The target is the type II toxin-antitoxin system HicB family antitoxin from Cyanobacterium.

Target sequence: MNNLFLYSFEIRPLREEEGGGYLISFPDFNECISDGETPEEAMKNGFDALQETINALESMGFPIPKPLSSKKNKDNFIQQIPENLYQRLETLAKKEKMTINSLINSLLEESLTKKETKIAS

Starting minibinder sequence: SRRRRRKRLKRRIRIYRRRLEFYAEALEIARRQGNPERVERVERIYRKAMRTYERLVRELEAV

Predicted starting complex, target first:
Amino acid sequence: MNNLFLYSFEIRPLREEEGGGYLISFPDFNECISDGETPEEAMKNGFDALQETINALESMGFPIPKPLSSKKNKDNFIQQIPENLYQRLETLAKKEKMTINSLINSLLEESLTKKETKIAS
Amino acid sequence: SRRRRRKRLKRRIRIYRRRLEFYAEALEIARRQGNPERVERVERIYRKAMRTYERLVRELEAV
């Protein structure tokens, strides 16, 4: 399961009485959640937790939930992307002859690599 | 604030407690199956989560 981004996730801000920050959750999994001080940090921590959850399920011999395995998860993913951004991604994906998910993964990998290289430079 | 930091630490401790419960179950099952690669992988995940959990508990006590 190399493309973890295919799993739906929800990011919501946490209220002051909750301690602030952002919470990320993965509806396809039972209680796979994490947090961060920014949405980017919550995503990083969340996908780390998702990978660990999958590894644990594999060690138990349990089936791994498939991406977009519920209608609710599919709807949540669409609602998290502004419509104009989604249309821009869709148009570019067609031009590049890629699926929209492959394009999104490529863009995220490039951005993360750039930030990681900046720390080393 | 001190109150906000306590709420954040309590939330994170709860998250890691649930992770540890899940990873401990996974580790027990992997050991019964006799698969050393699975055991080593889950044991590493468990130890990492346990270290983080213990750190969070100490931080909450210091707040």
């Amino acid at each position: 399961m190399n493309n973890l981004f295919l799993y739906s996730f929800e990011i919501r801000p946490l209220r002051e009485e909750e301690g602030g920050g952002y919470l990320i959750s993965f509806p396809d999994f039972n209680e796979c959640i994490s947090d961060g001080e920014t949405p980017e940090e919550a995503m990083k921590n969340g996908f780390d937790a998702l990978q660990e959850t999958i590894n644990a399920l594999e060690s138990m011999g349990f089936p791994i939930p498939k991406p977009l395995s519920s209608k609710k998860n599919k709807d949540n993913f669409i609602q998290q992307i502004p419509e104009n951004l989604y249309q821009r991604l869709e148009t570019l994906a067609k031009k590049e002859k890629m699926t929209i998910n492959s394009l999104i993964n490529s863009l995220l990998e490039e951005s993360l690599t750039k930030k990681e290289t900046k720390i080393a430079s | 604030s001190r109150r906000r930091r306590r709420k954040r630490l309590k939330r994170r401790i709860r998250i890691y407690r649930r992770r540890l419960e899940f990873y401990a179950e996974a580790l027990e099952i992997a050991r019964r199956q006799g698969n050393p690669e699975r055991v080593e992988r889950v044991e590493r995940i468990y130890r990492k989560a346990m270290r983080t959990y213990e750190r969070l508990v100490r931080e909450l006590e210091a707040v």

All structures and binding effects described here were computed, and none was measured.

## Candidate 1: R19→Y

With R19→Y, binding was expected to be far weaker than the starting design's. In the binder's first helix, R19 had hydrogen-bonded to target S34 and the backbone of neighboring I33. The tyrosine variant could not be placed reliably, suggesting that a rigid ring was a poor substitute for arginine's flexible reach toward that strand.

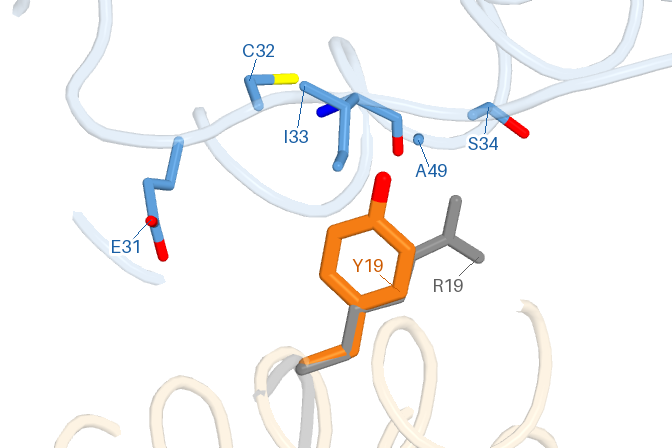
R19→Y overlaid on the earlier pose, with the old side chain gray, the new one orange, and target E31, C32, I33, S34 and A49 blue. These views use one predicted model apiece and draw its polar contacts as dashes; the discussion ignores those that don't recur across predictions.

## Candidate 2: R8→N

As a result of R8→N, predicted affinity was neither gained nor lost. Asparagine gave up the salt bridge and packing with target E37 and rested against target G19, while binder Q33 lost its hydrogen bond to the target. That salt bridge appeared dispensable, but the edit was not kept.

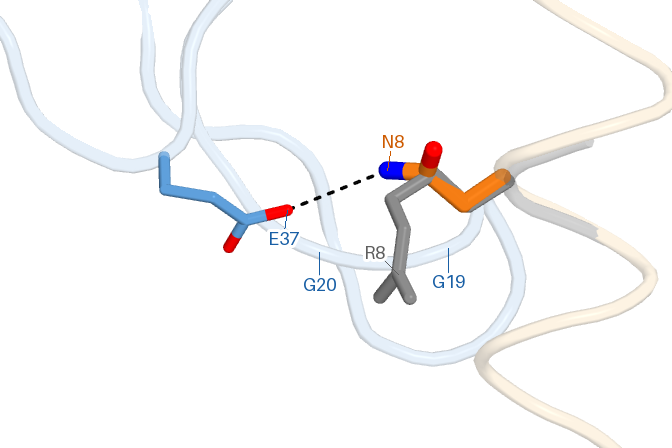
R8→N beside target G19, G20 and E37.

## Candidate 3: Q33→N

Q33→N had higher predicted affinity than the starting design and became the best design so far. Glutamine, late in the first helix, had hydrogen-bonded to the backbone of target M60, whereas the shorter asparagine only grazed target S59 and M60. These contacts did not explain the gain.

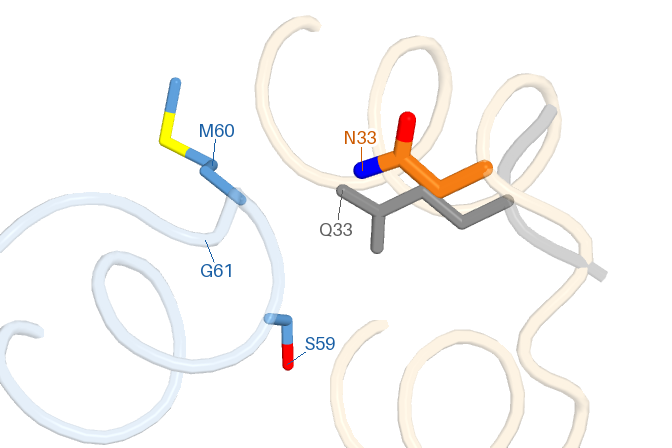
Q33→N near target S59, M60 and G61.

## Candidate 4: K7→A + R38→G + R47→E

Once K7→A + R38→G + R47→E was introduced, the modelled interaction strengthened greatly, and all three edits were carried forward. Binder K7 had lain against target E17 and binder R38 against target S59. Their small replacements made only glancing contact, and position 47 had no lasting contact in either form.

Binder N35 gained a hydrogen bond to the backbone of target S59, and binder R8 shifted its packing from target E37 to G19. Removing bulk at 38 may have let the binder's loop settle closer, though no edit was tested alone.

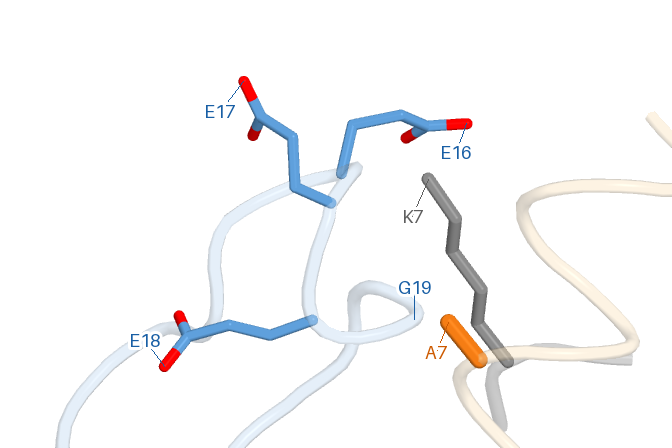
K7→A alongside target E16, E17, E18 and G19.

## Candidate 5: R8→Q

Per the model, R8→Q probably did not alter affinity, so arginine stayed. Glutamine replaced the salt bridge to target E37 with a hydrogen bond, and binder R11 lost its bond to the backbone of target G20. As with asparagine, a neutral polar group seemed sufficient here.

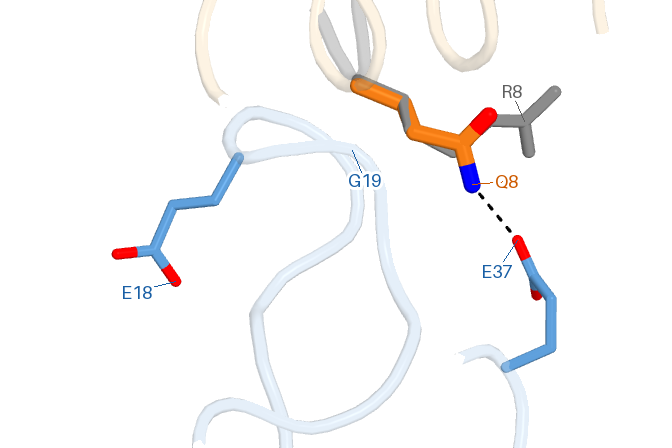
R8→Q with target E18, G19 and E37.

## Candidate 6: S1→P + R18→Y + F22→N

Against the best design so far, S1→P + R18→Y + F22→N was predicted to bind far more weakly. Binder F22 had nestled among target T53, A56, L57 and M60, a largely nonpolar helical patch that asparagine failed to engage. Tyrosine at 18 kept contact with target E31 but could not form the salt bridge, and position 1 stayed off the interface. Losing the phenyl ring was a plausible cause, though not an isolated one.

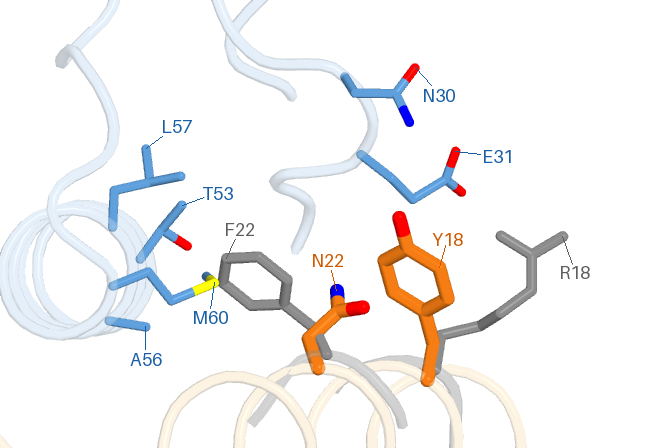
F22→N and R18→Y with target E31, T53, A56, L57 and M60.

## Candidate 7: A30→K

For A30→K, the expectation was much weaker binding than for the best design so far. Alanine had sat against target S59, while lysine reached target M60 and F62. Other binder residues picked up contacts too, but binder F22 lost target A56 and M60, and binder R19 lost its bond to target S34. The long side chain probably shifted the helix away from a better fit.

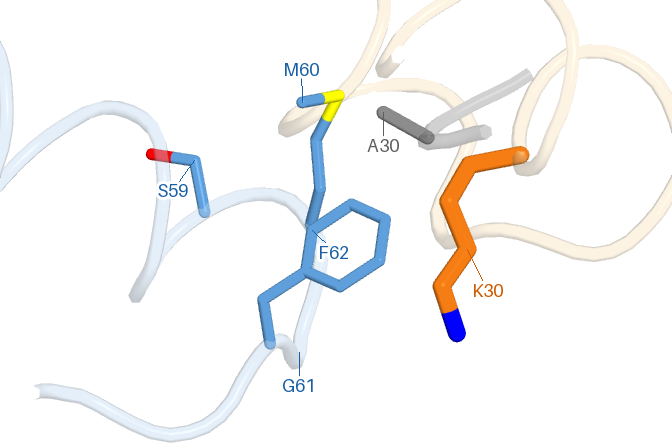
A30→K next to target S59, M60, G61 and F62.

## Candidate 8: Y23→F + N35→D + I45→L

Y23→F + N35→D + I45→L brought no real gain or loss in computed affinity and was set aside. Phenylalanine still touched target A56 but lacked the hydroxyl that had bonded to target E52, and aspartate lost the bond to the backbone of target S59. Leucine traded target N55 for A56, and binder R41 gained a hydrogen bond to target S59. These changes may have balanced out.

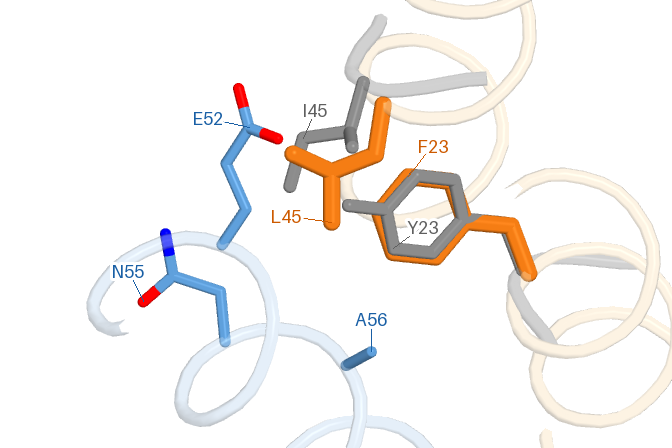
I45→L and Y23→F around target E52, N55 and A56.

## Candidate 9: R4→E + Y23→H + I29→A

R4→E + Y23→H + I29→A showed lower predicted affinity than the best design so far. Binder R4 had formed salt bridges with target E16 and E37, whereas glutamate put a negative charge close to that same E16. Histidine only brushed target E52 and A56, and alanine still met target M60. Repulsion likely contributed, but its share could not be separated from the reduced packing.

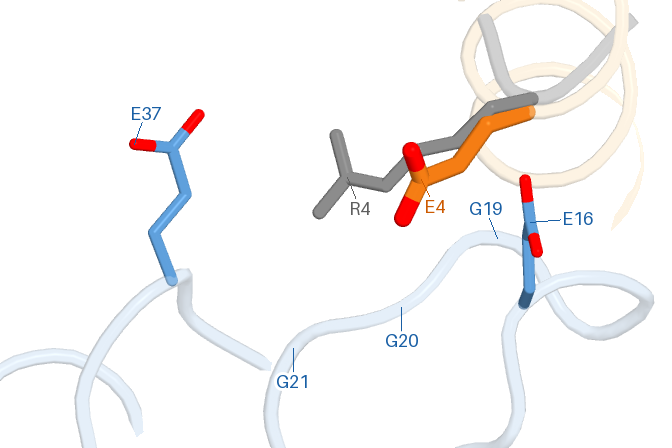
R4→E near target E16, G19, G20, G21 and E37.

## Candidate 10: R4→F + E25→L + I45→H

With R4→F + E25→L + I45→H in place, the predicted interaction persisted at about the same strength, and the edits were not adopted. Phenylalanine lost arginine's salt bridges but lay across target E16, G19 and G20. Position 25 lost touch with target M60, histidine hydrogen-bonded to target N55, and binder R19 lost its bond to target S34. In this combination, at least, position 4 did not seem to need a positive charge.

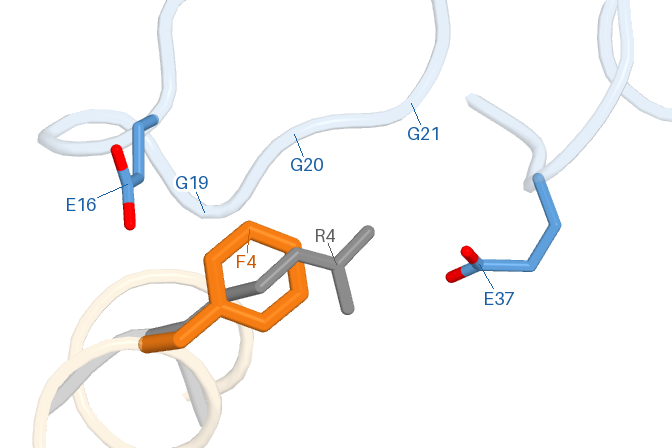
R4→F with target E16, G19, G20, G21 and E37.

## Candidate 11: A7→L

According to the model, A7→L probably left affinity unchanged, so alanine remained. Leucine leaned on target E17 and G19, which alanine had hardly reached. However, binder R4 lost its packing against target E16, as did binder R8 against target G19, so the larger residue may simply have redistributed contact.

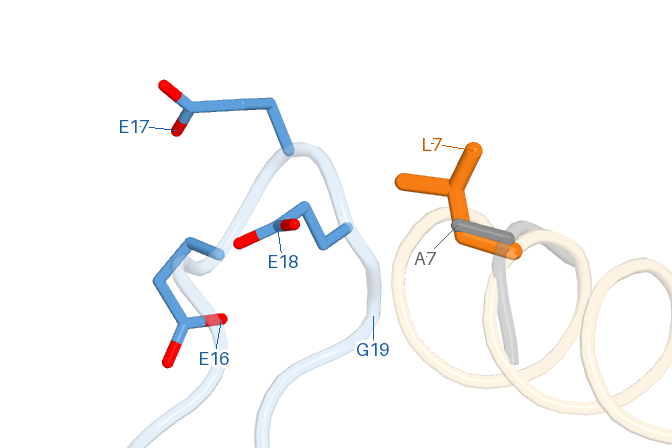
A7→L beside target E16, E17, E18 and G19.

## Candidate 12: A7→L + I29→L + R41→K

Compared with the best design so far, A7→L + I29→L + R41→K gave weaker predicted binding. Binder L7 again met target E17 and G19, and binder L29 reached target F62 as well as M60. Lysine at 41 stayed against target N55 but lost the salt bridge to target E58. Since A7→L alone had been neutral, the cost presumably came from the other edits or the combination.

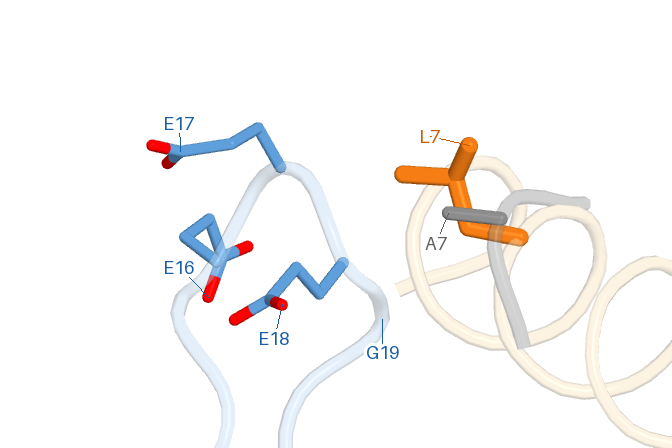
A7→L in this candidate, with target E16 through G19.

## Candidate 13: R41→E + V42→A + I45→L

R41→E + V42→A + I45→L was expected to bind more strongly than the best design so far, and took its place. All three edits lay in the second helix. Glutamate exchanged the salt bridge with target E58 for a hydrogen bond to target N55, and leucine added target A56 to the packing against E52 and N55. Alanine, like valine, scarcely touched the target.

Some first-helix contacts disappeared, including binder Y23's bond to target E52. The two helices may have fitted the target better overall, but I45→L had also appeared in a neutral candidate, so the credit went to the set.

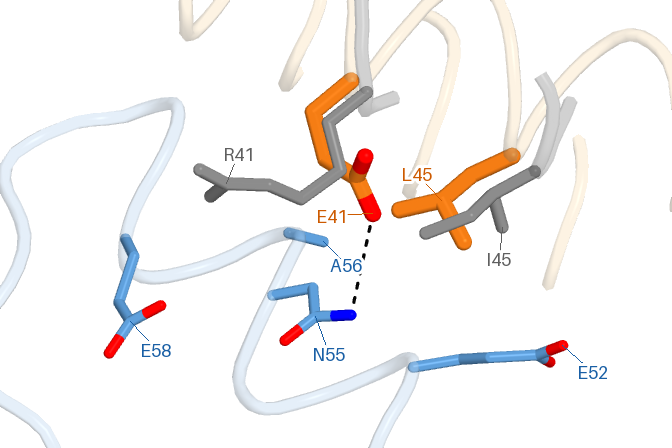
I45→L and R41→E facing target E52, N55, A56 and E58.

## Candidate 14: Y23→F

After Y23→F, computed affinity was essentially unchanged, and tyrosine was retained. Either ring rested on target A56. With the hydrogen bond to target E52 already absent, the hydroxyl apparently had little to contribute.

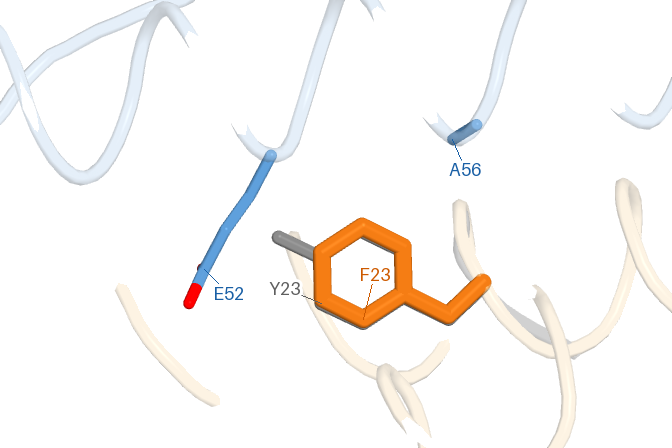
Y23→F near target E52 and A56.

## Candidate 15: R4→E + R8→D + I29→L

For R4→E + R8→D + I29→L, predicted affinity was far below that of the best design so far. The arginines had formed salt bridges in the area of target E16 and E37, and isoleucine had touched target M60. No dependable binding geometry emerged for the variant. Repulsion between the new carboxylates and this acidic surface was a reasonable explanation, although I29→L may have contributed.

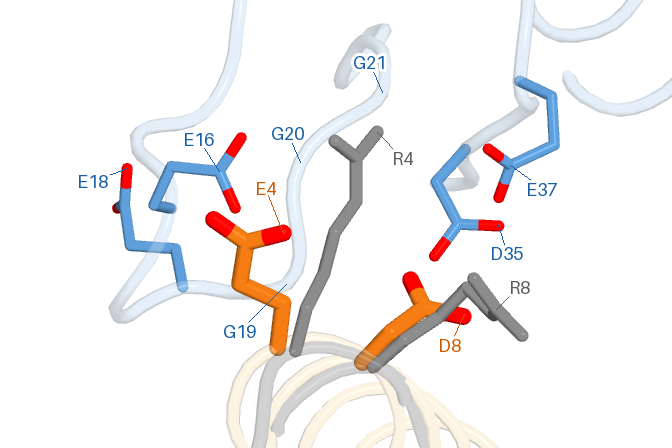
R4→E and R8→D overlaid on the earlier pose, near target E16, E18, D35 and E37.

## Candidate 16: A7→R

When A7→R was introduced, the modelled interaction stayed about as strong, and the edit was not kept. Unlike alanine, arginine hydrogen-bonded to the backbone of target E16 and lay along target E17, but binder R8 lost its packing with target G19. Again, extra contact at position 7 seemed to come at a neighbor's expense.

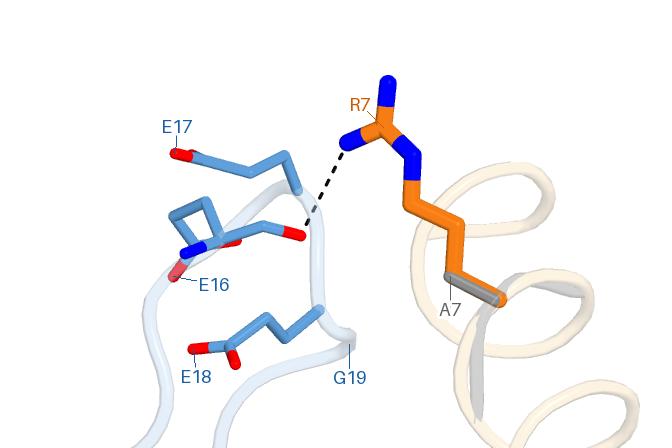
A7→R by target E16 through G19, with the old binder overlaid on the new pose.

## Candidate 17: R4→H + A26→T + N35→Q

Per the model, R4→H + A26→T + N35→Q probably lowered affinity sharply. Histidine only skimmed target E16 and G19, replacing neither arginine's salt bridges nor the packing that phenylalanine had offered. Threonine added contact with target A56, binder E25 lost target M60, and position 35 went from faint contact to none that lasted. Disengagement at 4 or crowding at 26 could have been responsible.

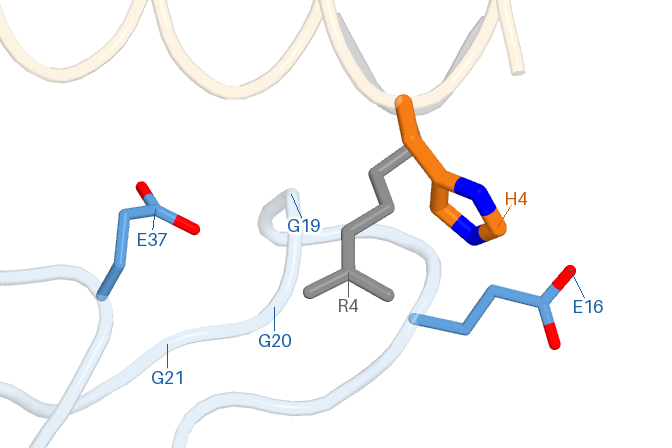
R4→H beside target E16, G19, G20, G21 and E37.

## Candidate 18: R8→V + R19→N + E41→R

Relative to the best design so far, R8→V + R19→N + E41→R was computed to bind more weakly. Asparagine lost the hydrogen bonds to target I33 and S34, valine lost the salt bridge to target E37, and binder R4 let go of target E16. Arginine at 41 hydrogen-bonded to target S59 instead of N55. The result fitted a need for arginine at 19, but did not isolate it.

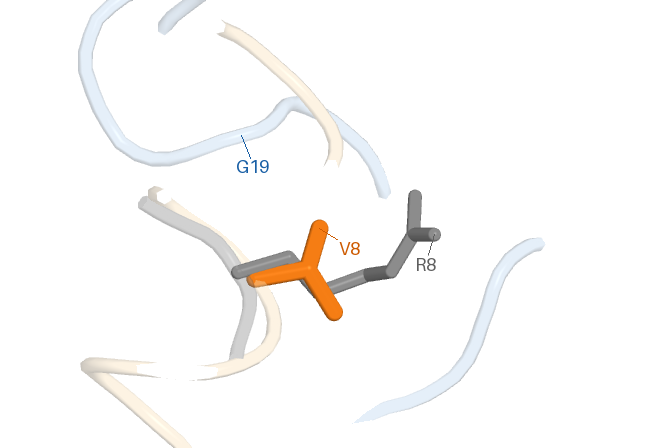
R8→V and target G19, with the old binder superimposed on the new pose.

## Candidate 19: R11→N + F22→L + Y23→W

With R11→N + F22→L + Y23→W, binding was expected to be far weaker than for the best design so far. Binder R11 had touched target L14, paired with target D35 and hydrogen-bonded to the target backbone at E18 and G20. Asparagine hardly reached that site. Leucine at 22 made no stable contact despite being hydrophobic, while tryptophan stayed on target A56. The losses at 11 and 22 were the likeliest causes.

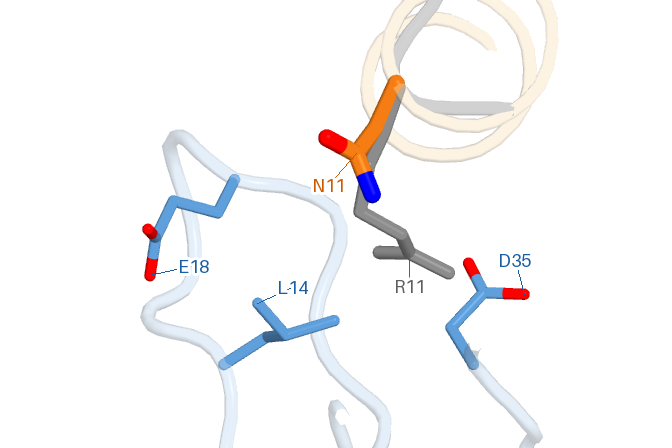
R11→N near target L14, E18 and D35, with the old binder overlaid on the new pose.

## What the predictions favor

The best design overall was candidate 13, predicted to bind far more strongly than the start. It carried K7→A + Q33→N + R38→G + R41→E + V42→A + I45→L + R47→E.

Final sequence: SRRRRRARLKRRIRIYRRRLEFYAEALEIARRNGNPEGVEEAERLYEKAMRTYERLVRELEAV

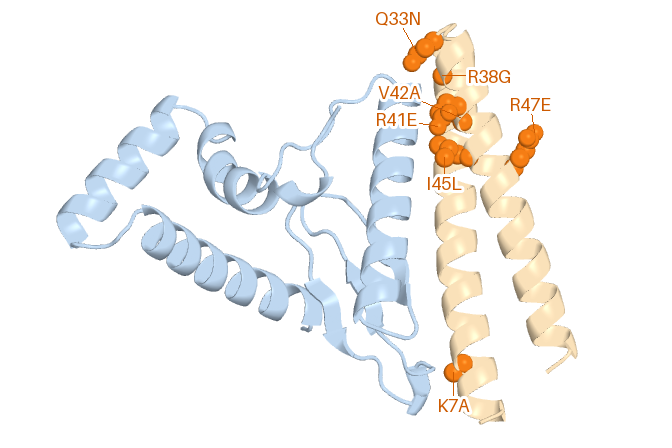
The final complex, with the target pale blue, the binder pale orange and side chains that differ from the start as orange spheres.

The predictions favored a positively charged face on the binder's first helix, with R4, R8, R11, R12 and R18 meeting the acidic target residues E16, E31, D35 and E37. Neutral amides were tolerated at binder position 8, as was phenylalanine at 4 in one combination. Along the target strand, binder I15 covered target I33, and the long hydrogen-bond donor R19 looked especially worth preserving.

Against the target helix, they favored binder F22 on the nonpolar patch, tyrosine or phenylalanine at 23, and a small residue at 30, with binder A26, I29 and N33 beside target M60. The second helix did best with small residues at 38 and 42, a partner for target N55 at 41 and leucine at 45, although these arrived in groups.

The changes to avoid were tyrosine at 19 and lysine at 30 and, on the less direct evidence of combined edits, acidic residues at 4 and 8, a shortened side chain at 11 and loss of the ring at 22. Larger side chains at 7 added local contacts without improving predicted binding.